# Reading the interface of a minibinder for adenosylcobinamide kinase

The starting design is a 72-residue helical minibinder that lays its third helix across adenosylcobinamide kinase from Bacillaceae. The structures and binding effects described here are computed, so they are plausible estimates rather than measurements.

Target sequence: MIWFISGGARSGKSTYAENKAAELYEEAERKNGAVNLIYAATARASDEEMAERIRRHRAGRPEIWQTIEVPWDLRQVSEAGGKGDVLLVDCLTVWLNNMLFYRKETRTSKLTDIIGGLIQAAKEKEQQLLFVSNDVNEDLPSSDRMIADYTYKLEAVHRFIVSQADRAVQVNAGLPLDWKGEAG

Starting binder: MSFSDFSKETLKEFAKQLGYAKFVDEGNPSKSELVIIVLAMFLAYLDGNIVLDENSPAAKAFKKAAEEYERQ

Co-folded model of the target and the binder:
């Protein structure tokens, strides 16, 4: 099952996504056992101390979460997991930043190919995949051509994921609004 | 609240502290590129997705910007 979870900064979208992923994991553990709950951080930790702080800050139950850094090739998220695993990718805004400015990949089709590869692999492994992204069009107002191009590419990535997703949820002030499929 | 009000040199400093030192040092980025980097990382900061040295100039700028953002 593929989830797209969006909202503005400080909307509660990451907390909602983490709680949903943990719920899906606990349900899968009760039914079948031997599944993993994977947090794929797109932000790079500067060192091991910072990586430790991120892990402690993100998870209410550190023992159940496995954290990996996947700043570029998101297909590695599914590869790190096994059949039936729950995968949370947080977040696409930082991932796009990495692709544009570290990898210098500016082609929208290549960006969506990476996302599509991850989605396809997750479906083949019966993995549950959750994407978190910031709703930046209101936070990046400008006539600047580079900013408009960034916003356009992020929106193209969002539209592609929504076209493939089973569920799309917008989070406002901690309140989820389901606008595609049923959110629990 | 606009990161474009900072000088290019200040934005380079912020971007380095946000993990983009190689891009800054090797790439001679435009001011527009630096604004995008800093703003995208500010949104991640607001969501608790990154951790900064609280005493760094970037963290101080982000704390001030966060106060302004929350008044909207």
């Amino acid at each position: 099952m593929i989830w797209f979870i969006s909202g503005g900064a400080r909307s509660g979208k990451s907390t909602y996504a983490e709680n949903k992923a943990a719920e899906l994991y606990e349900e899968a553990e009760r039914k079948n056992g031997a599944v993993n709950l994977i947090y794929a951080a797109t932000a790079r930790a500067s060192d091991e101390e910072m990586a430790e702080r991120i892990r402690r800050h993100r998870a209410g139950r550190p023992e159940i979460w496995q954290t990996i850094e996947v700043p570029w090739d998101l297909r590695q998220v599914s590869e790190a997991g096994g059949k039936g695993d729950v995968l949370l990718v947080d977040c696409l805004t930082v991932w796009l930043n990495n692709m544009l400015f570290y990898r210098k990949e500016t082609r929208t089709s290549k960006l969506t190919d990476i996302i599509g590869g991850l989605i396809q692999a997750a479906k083949e492994k019966e993995q549950q995949l959750l994407f978190v992204s910031n709703d930046v069009n209101e936070d990046l107002p400008s006539s600047d051509r580079m900013i408009a191009d960034y916003t356009y590419k992020l929106e193209a990535v969002h539209r592609f994921i929504v076209s493939q997703a089973d569920r799309a949820v917008q989070v406002n002030a901690g309140l989820p609004l389901d606008w595609k499929g049923e959110a629990g | 609240m606009s990161f474009s009000d900072f000088s290019k040199e200040t934005l380079k400093e912020f971007a380095k502290q946000l993990g983009y030192a190689k891009f800054v040092d090797e790439g001679n980025p435009s001011k527009s590129e630096l604004v995008i980097i800093v703003l995208a990382m500010f949104l991640a900061y607001l969501d608790g997705n990154i951790v900064l040295d609280e005493n760094s100039p970037a963290a101080k700028a982000f704390k001030k910007a966060a106060e302004e953002y929350e008044r909207q």

Along helix 3, binder I36 rests against target F101, M146, I147 and Y150, while binder D47 forms a salt bridge with target K13. Helix 2 reaches the target near N97 and F101, the loop after helix 3 lies by R58 and D90, and helix 4 meets R10.

Each candidate is made from the current lead, the best design so far, and compared with it. All mutations are in the binder.

## Candidate 1

Q: What is predicted to happen to binding in the F23->I variant?

A: It likely stays put, and the lead is unchanged. In helix 2, the F23 ring touches target F101 and K104, whereas isoleucine touches F101 and Y102. Keeping a nonpolar side chain against F101 may be enough.

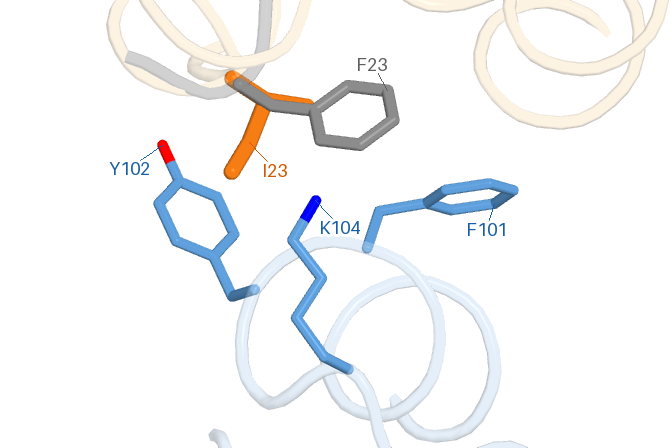
F23->I beside target F101, Y102 and K104, with the old side chain in gray, the new one in orange and target residues in blue. Here and below, any dashes link polar atoms that lie close in one sampled model; the text goes by what most predictions agree on, which may be fewer bonds.

## Candidate 2

Q: Is the A40->T variant expected to be a stronger binder?

A: Yes, it is predicted to be stronger and becomes the current lead. From helix 3, alanine only grazes target T93, N97 and Y150. Threonine settles against T93, L140 and Y150 and hydrogen-bonds to N97. Its methyl and hydroxyl groups seem to suit this partly nonpolar, partly polar patch.

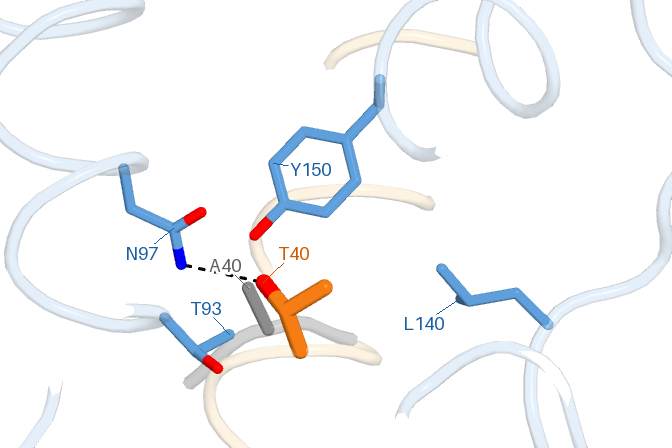
A40->T among target T93, N97, L140 and Y150.

## Candidate 3

Q: Would E68->D hurt how this binder sticks to the target?

A: No, the prediction shows no real effect, so E68 stays. Neither acid makes lasting contact with the target from this helix 4 position, which probably explains why length matters little.

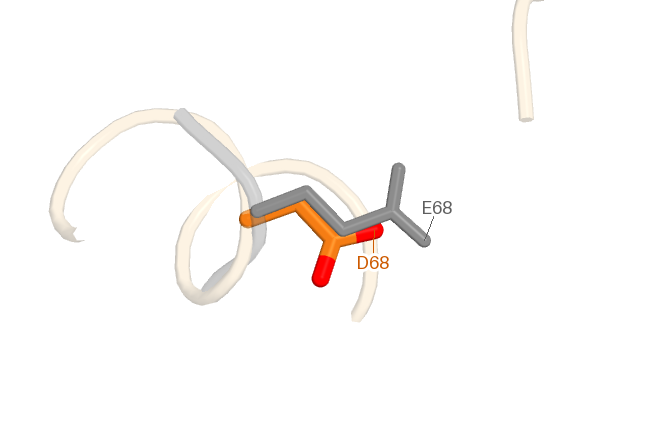
E68->D, with no target residue close enough to be drawn.

## Candidate 4

Q: If I introduce L39->A, does predicted binding go down?

A: No, it holds steady, and the lead stands. Leucine in helix 3 leans on target L140, which alanine hardly reaches. Binder Y69 also gains a hydrogen bond to the backbone of target A9. Either that compensates or the leucine contributes little.

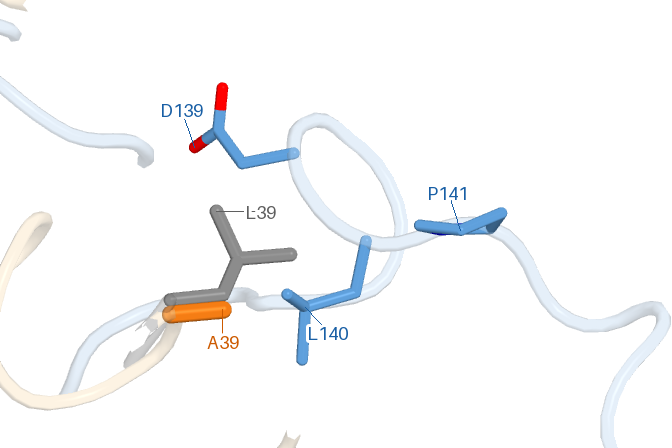
L39->A near target D139, L140 and P141.

## Candidate 5

Q: What happens to modelled binding with S32->N and M41->A together?

A: It likely goes down, so neither is kept. Both sit in helix 3. Like serine, N32 hydrogen-bonds to target D144 and touches M146. Binder M41 brushes target V94 and N97, while alanine brushes only N97. These small changes do not clearly explain the drop, and neither mutation can be singled out.

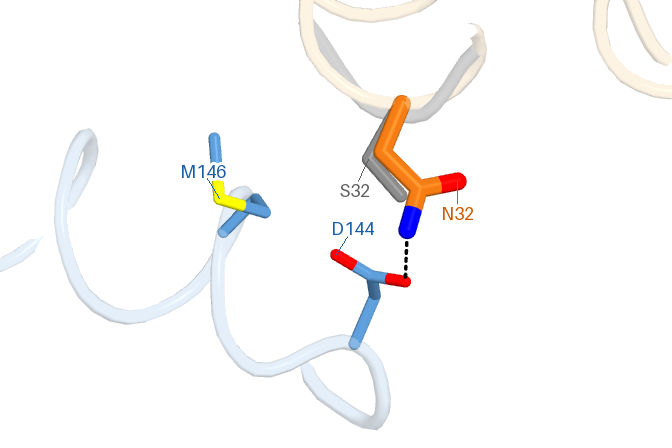
S32->N beside target D144 and M146.

## Candidate 6

Q: Is the L43->M variant predicted to bind more strongly?

A: No, it should bind about as well, and L43 remains. Both side chains reach from helix 3 to target A9, V136 and D139. Methionine is nonpolar and similar in size, so it plausibly does the same job.

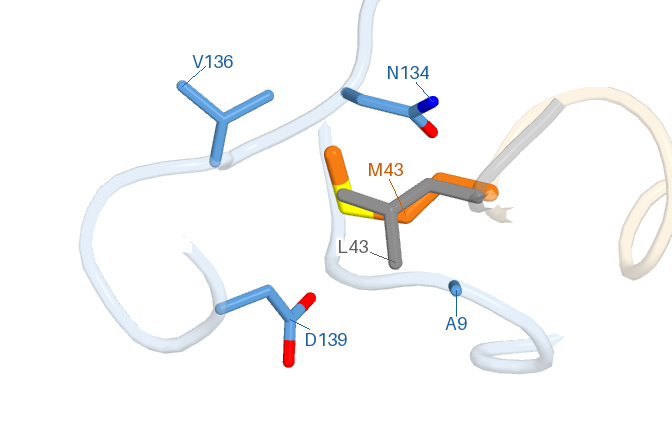
L43->M among target A9, N134, V136 and D139.

## Candidate 7

Q: Would Y20->F with N49->V hurt how the binder sticks?

A: No, the pair is predicted to help, and both join A40->T in the current lead. In helix 2, F20 keeps tyrosine's contact with target N97 and F101 but lacks the hydroxyl that bonded to N98. In the loop after helix 3, V49 trades a hydrogen bond to target D90 for packing against D90 and C91.

Polar groups must shed water to bind, so these hydrogen bonds may have offered little net benefit. Each mutation's share is unknown.

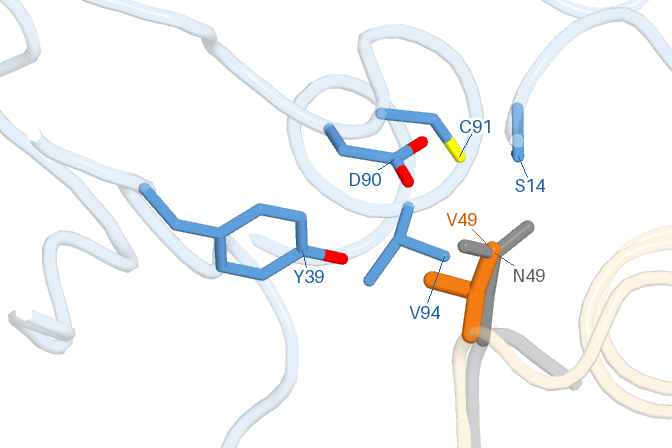
N49->V near target S14, D90, C91 and V94.

## Candidate 8

Q: If I introduce T40->N, is binding expected to go down?

A: Yes, predicted binding drops, so T40 stays. Asparagine keeps the hydrogen bond to target N97 and adds another to Y150, but loses threonine's packing against T93 and Y150. Together with the alanine comparison, this suggests that a snug fit matters more here than additional hydrogen bonding.

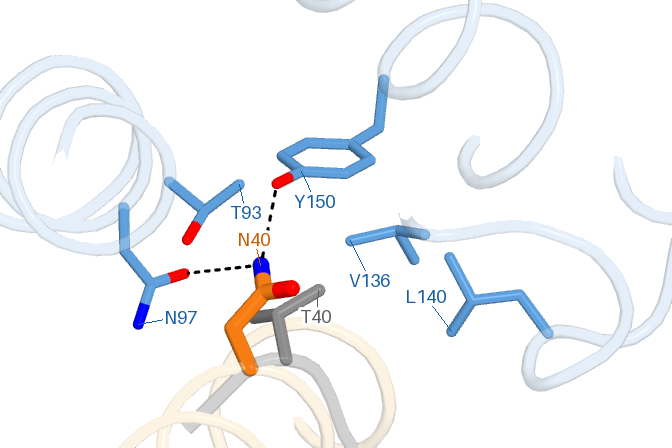
T40->N among target T93, N97, L140 and Y150.

## Candidate 9

Q: What is predicted for binding in the D47->N, E70->Q variant?

A: It likely falls sharply, and both acids are retained. Binder D47 in helix 3 forms a salt bridge with target K13, and binder E70 in helix 4 forms one with target R10. The amides still hydrogen-bond to these partners but carry no charge. Lost electrostatic attraction is a likely cause, though this pair cannot show which site matters.

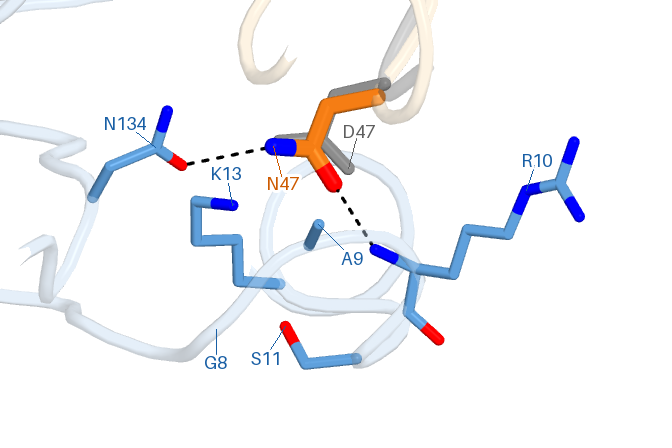
D47->N near target A9, R10, K13 and N134.

## Candidate 10

Q: Is the L43->F variant a stronger binder in the prediction?

A: No, it is expected to bind about as well, leaving the lead as it is. The ring keeps leucine's contact with target A9 and D139 but gives up N134 and V136. As with methionine, the site seems to accept a different nonpolar shape without rewarding it.

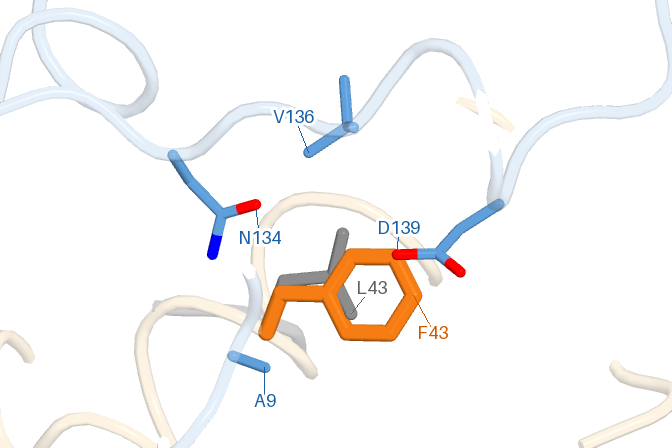
L43->F among target A9, N134, V136 and D139.

## Candidate 11

Q: Would G48->W hurt the binder's hold on the target?

A: Yes, it is predicted to hurt badly, so G48 stays. This glycine opens the loop after helix 3 and lightly touches target H57 and R58. Tryptophan lies against H57, which alone does not explain the loss. The turn may need backbone angles that favor glycine, or lack room for a large ring.

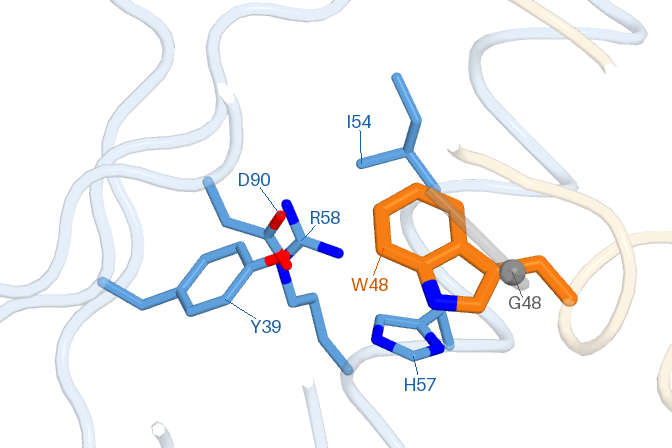
G48->W near target I54, H57, R58 and D90.

## Candidate 12

Q: If I introduce A44->G, does computed binding go down?

A: Yes, it drops, and A44 is kept. Alanine in helix 3 just reaches target V94, while glycine makes no lasting contact. Binder T40 also loses touch with target T93, and binder L43 with target A9. Glycine tends to destabilize helices, so it may loosen this stretch.

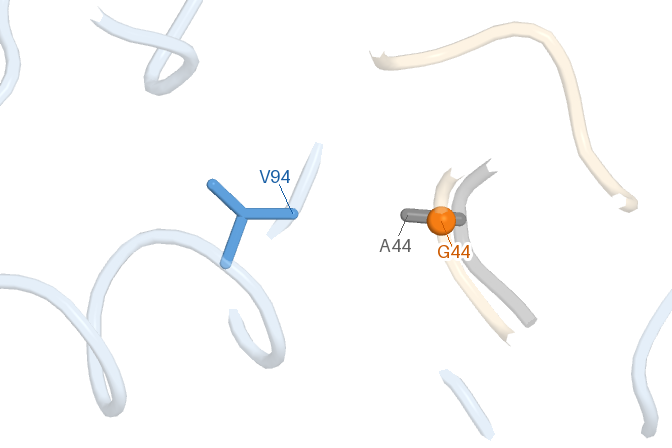
A44->G beside target V94.

## Candidate 13

Q: What is expected to happen to binding in the S32->K variant?

A: It likely goes down, so the lead keeps S32. Lysine still touches target M146, but loses serine's hydrogen bond to D144 and forms no salt bridge in its place. It may be too long to engage that acid. The bond may not be the whole story, since asparagine keeps it in candidate 5, which also declines, albeit with a second mutation.

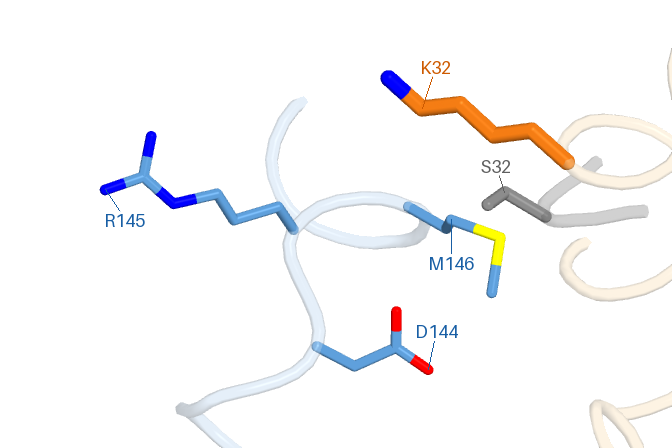
S32->K near target D144, R145 and M146.

## Candidate 14

Q: Is the variant with D47->N alone predicted to be a stronger binder?

A: No, it is expected to be far weaker and is set aside. Asparagine keeps the contact with target A9 and the hydrogen bonds to N134 and the R10 backbone, but the K13 salt bridge disappears. Binder D53 also comes near the like-charged target E49.

With so much else preserved, the charge at position 47 looks essential. This mutation could account for the fall in candidate 9, leaving the effect of E70->Q unresolved.

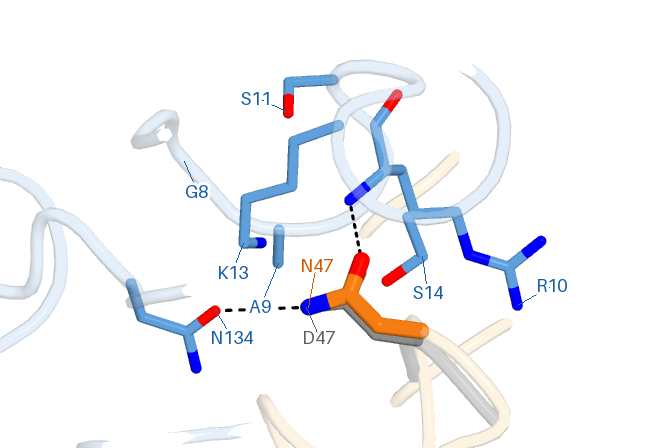
D47->N near target G8, A9, R10, K13 and N134.

## Candidate 15

Q: Would L39->I hurt how this binder sticks?

A: No, it should actually help, and this becomes the current lead. Isoleucine keeps leucine's contact with target L140 and adds D139, while binder Y69 comes to rest against target R10. Since alanine makes little difference here, the gain probably reflects shape, with branching near the backbone fitting this target loop better.

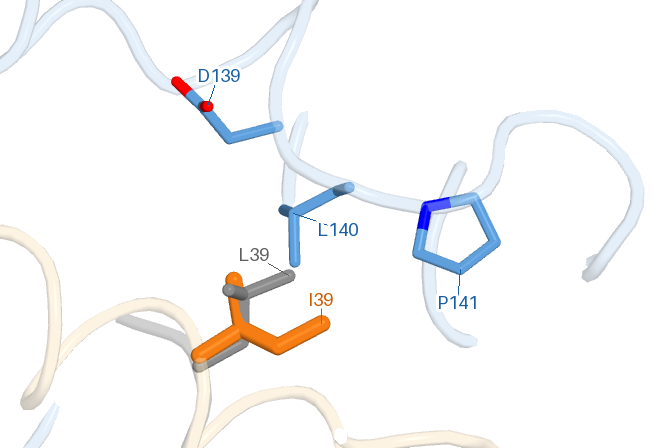
L39->I near target D139, L140 and P141.

## Candidate 16

Q: If I introduce E33->D and I37->V, does predicted binding go down?

A: Yes, it drops steeply, and neither is carried forward. Both shortened helix 3 side chains still touch target F101, but D33 loses M146. Contacts also vanish between binder S32 and target D144, binder I39 and target D139, and binder T40 and target L140. The helix may sit differently, though the blame cannot be divided between the mutations.

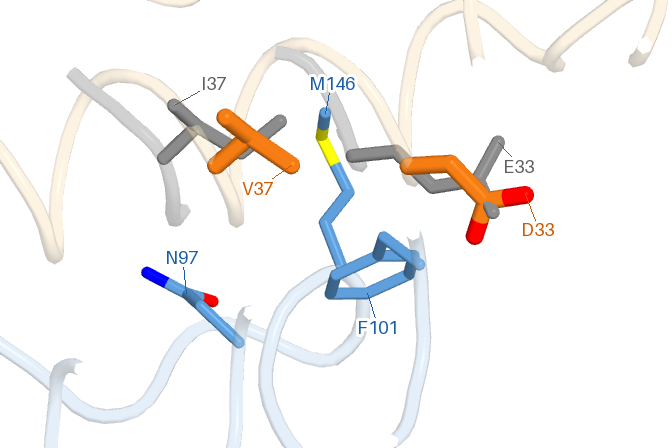
E33->D and I37->V near target N97, F101 and M146.

## Candidate 17

Q: What happens to modelled binding with F20->L and L43->D?

A: It likely falls a long way, so the lead stands. L20 touches target Y102 instead of the ring's partners, N97 and F101. D43 keeps target A9 and hydrogen-bonds to N134, but loses V136 and D139. An acid near D139 may be repelled where nonpolar residues are accepted, although the lost ring could matter as much.

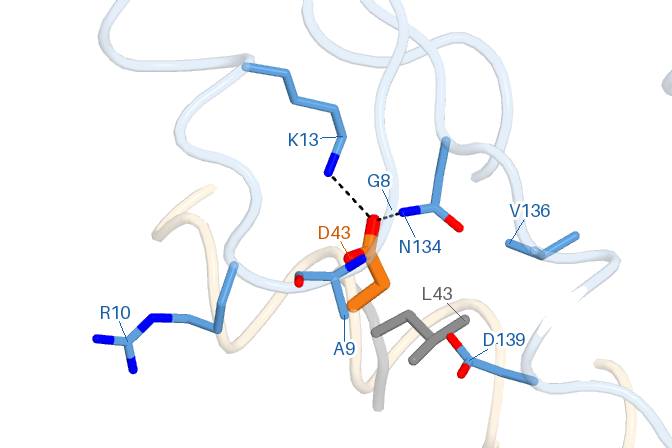
L43->D near target A9, K13, N134, V136 and D139.

## The resulting design

The best design overall is candidate 15, which carries Y20->F, L39->I, A40->T and N49->V. It is predicted to bind far better than the starting design, with a confidently modelled interface.

Final binder: MSFSDFSKETLKEFAKQLGFAKFVDEGNPSKSELVIIVITMFLAYLDGVIVLDENSPAAKAFKKAAEEYERQ

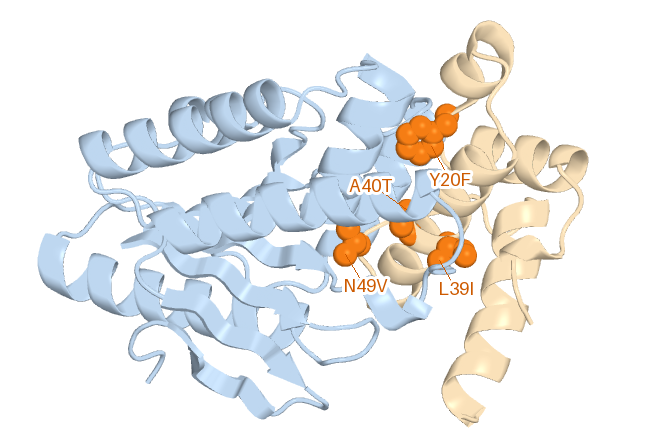
The whole final complex, with the target in pale blue, the binder in pale orange and the side chains that differ from the start as orange spheres.

## What this target wants from a binder

The predictions favor a stable helix 3 with an acid at binder position 47, where aspartate meets target K13, N134 and the R10 backbone. They also favor compact, branched side chains: threonine at 40 to fit against target T93, L140 and Y150 while bonding to N97, and isoleucine at 39 against target D139 and L140.

Binder F20, F23, E33, I36 and I37 cover target F101, and binder V49 lies against target D90 and C91. F20 and V49 are favored as a pair. Serine at 32 is the preferred partner for target D144 among those tried, and binder E70 pairs with target R10, though its own value is untested. There is latitude at 43 for leucine, methionine or phenylalanine, at 23 for isoleucine, and at 68 for either acid.

The predictions argue against neutralizing D47, replacing G48 with a bulky ring, or placing glycine at 44, asparagine at 40 or lysine at 32. They also disfavor, as combinations, shortening 33 and 37, S32->N with M41->A, and F20->L with L43->D.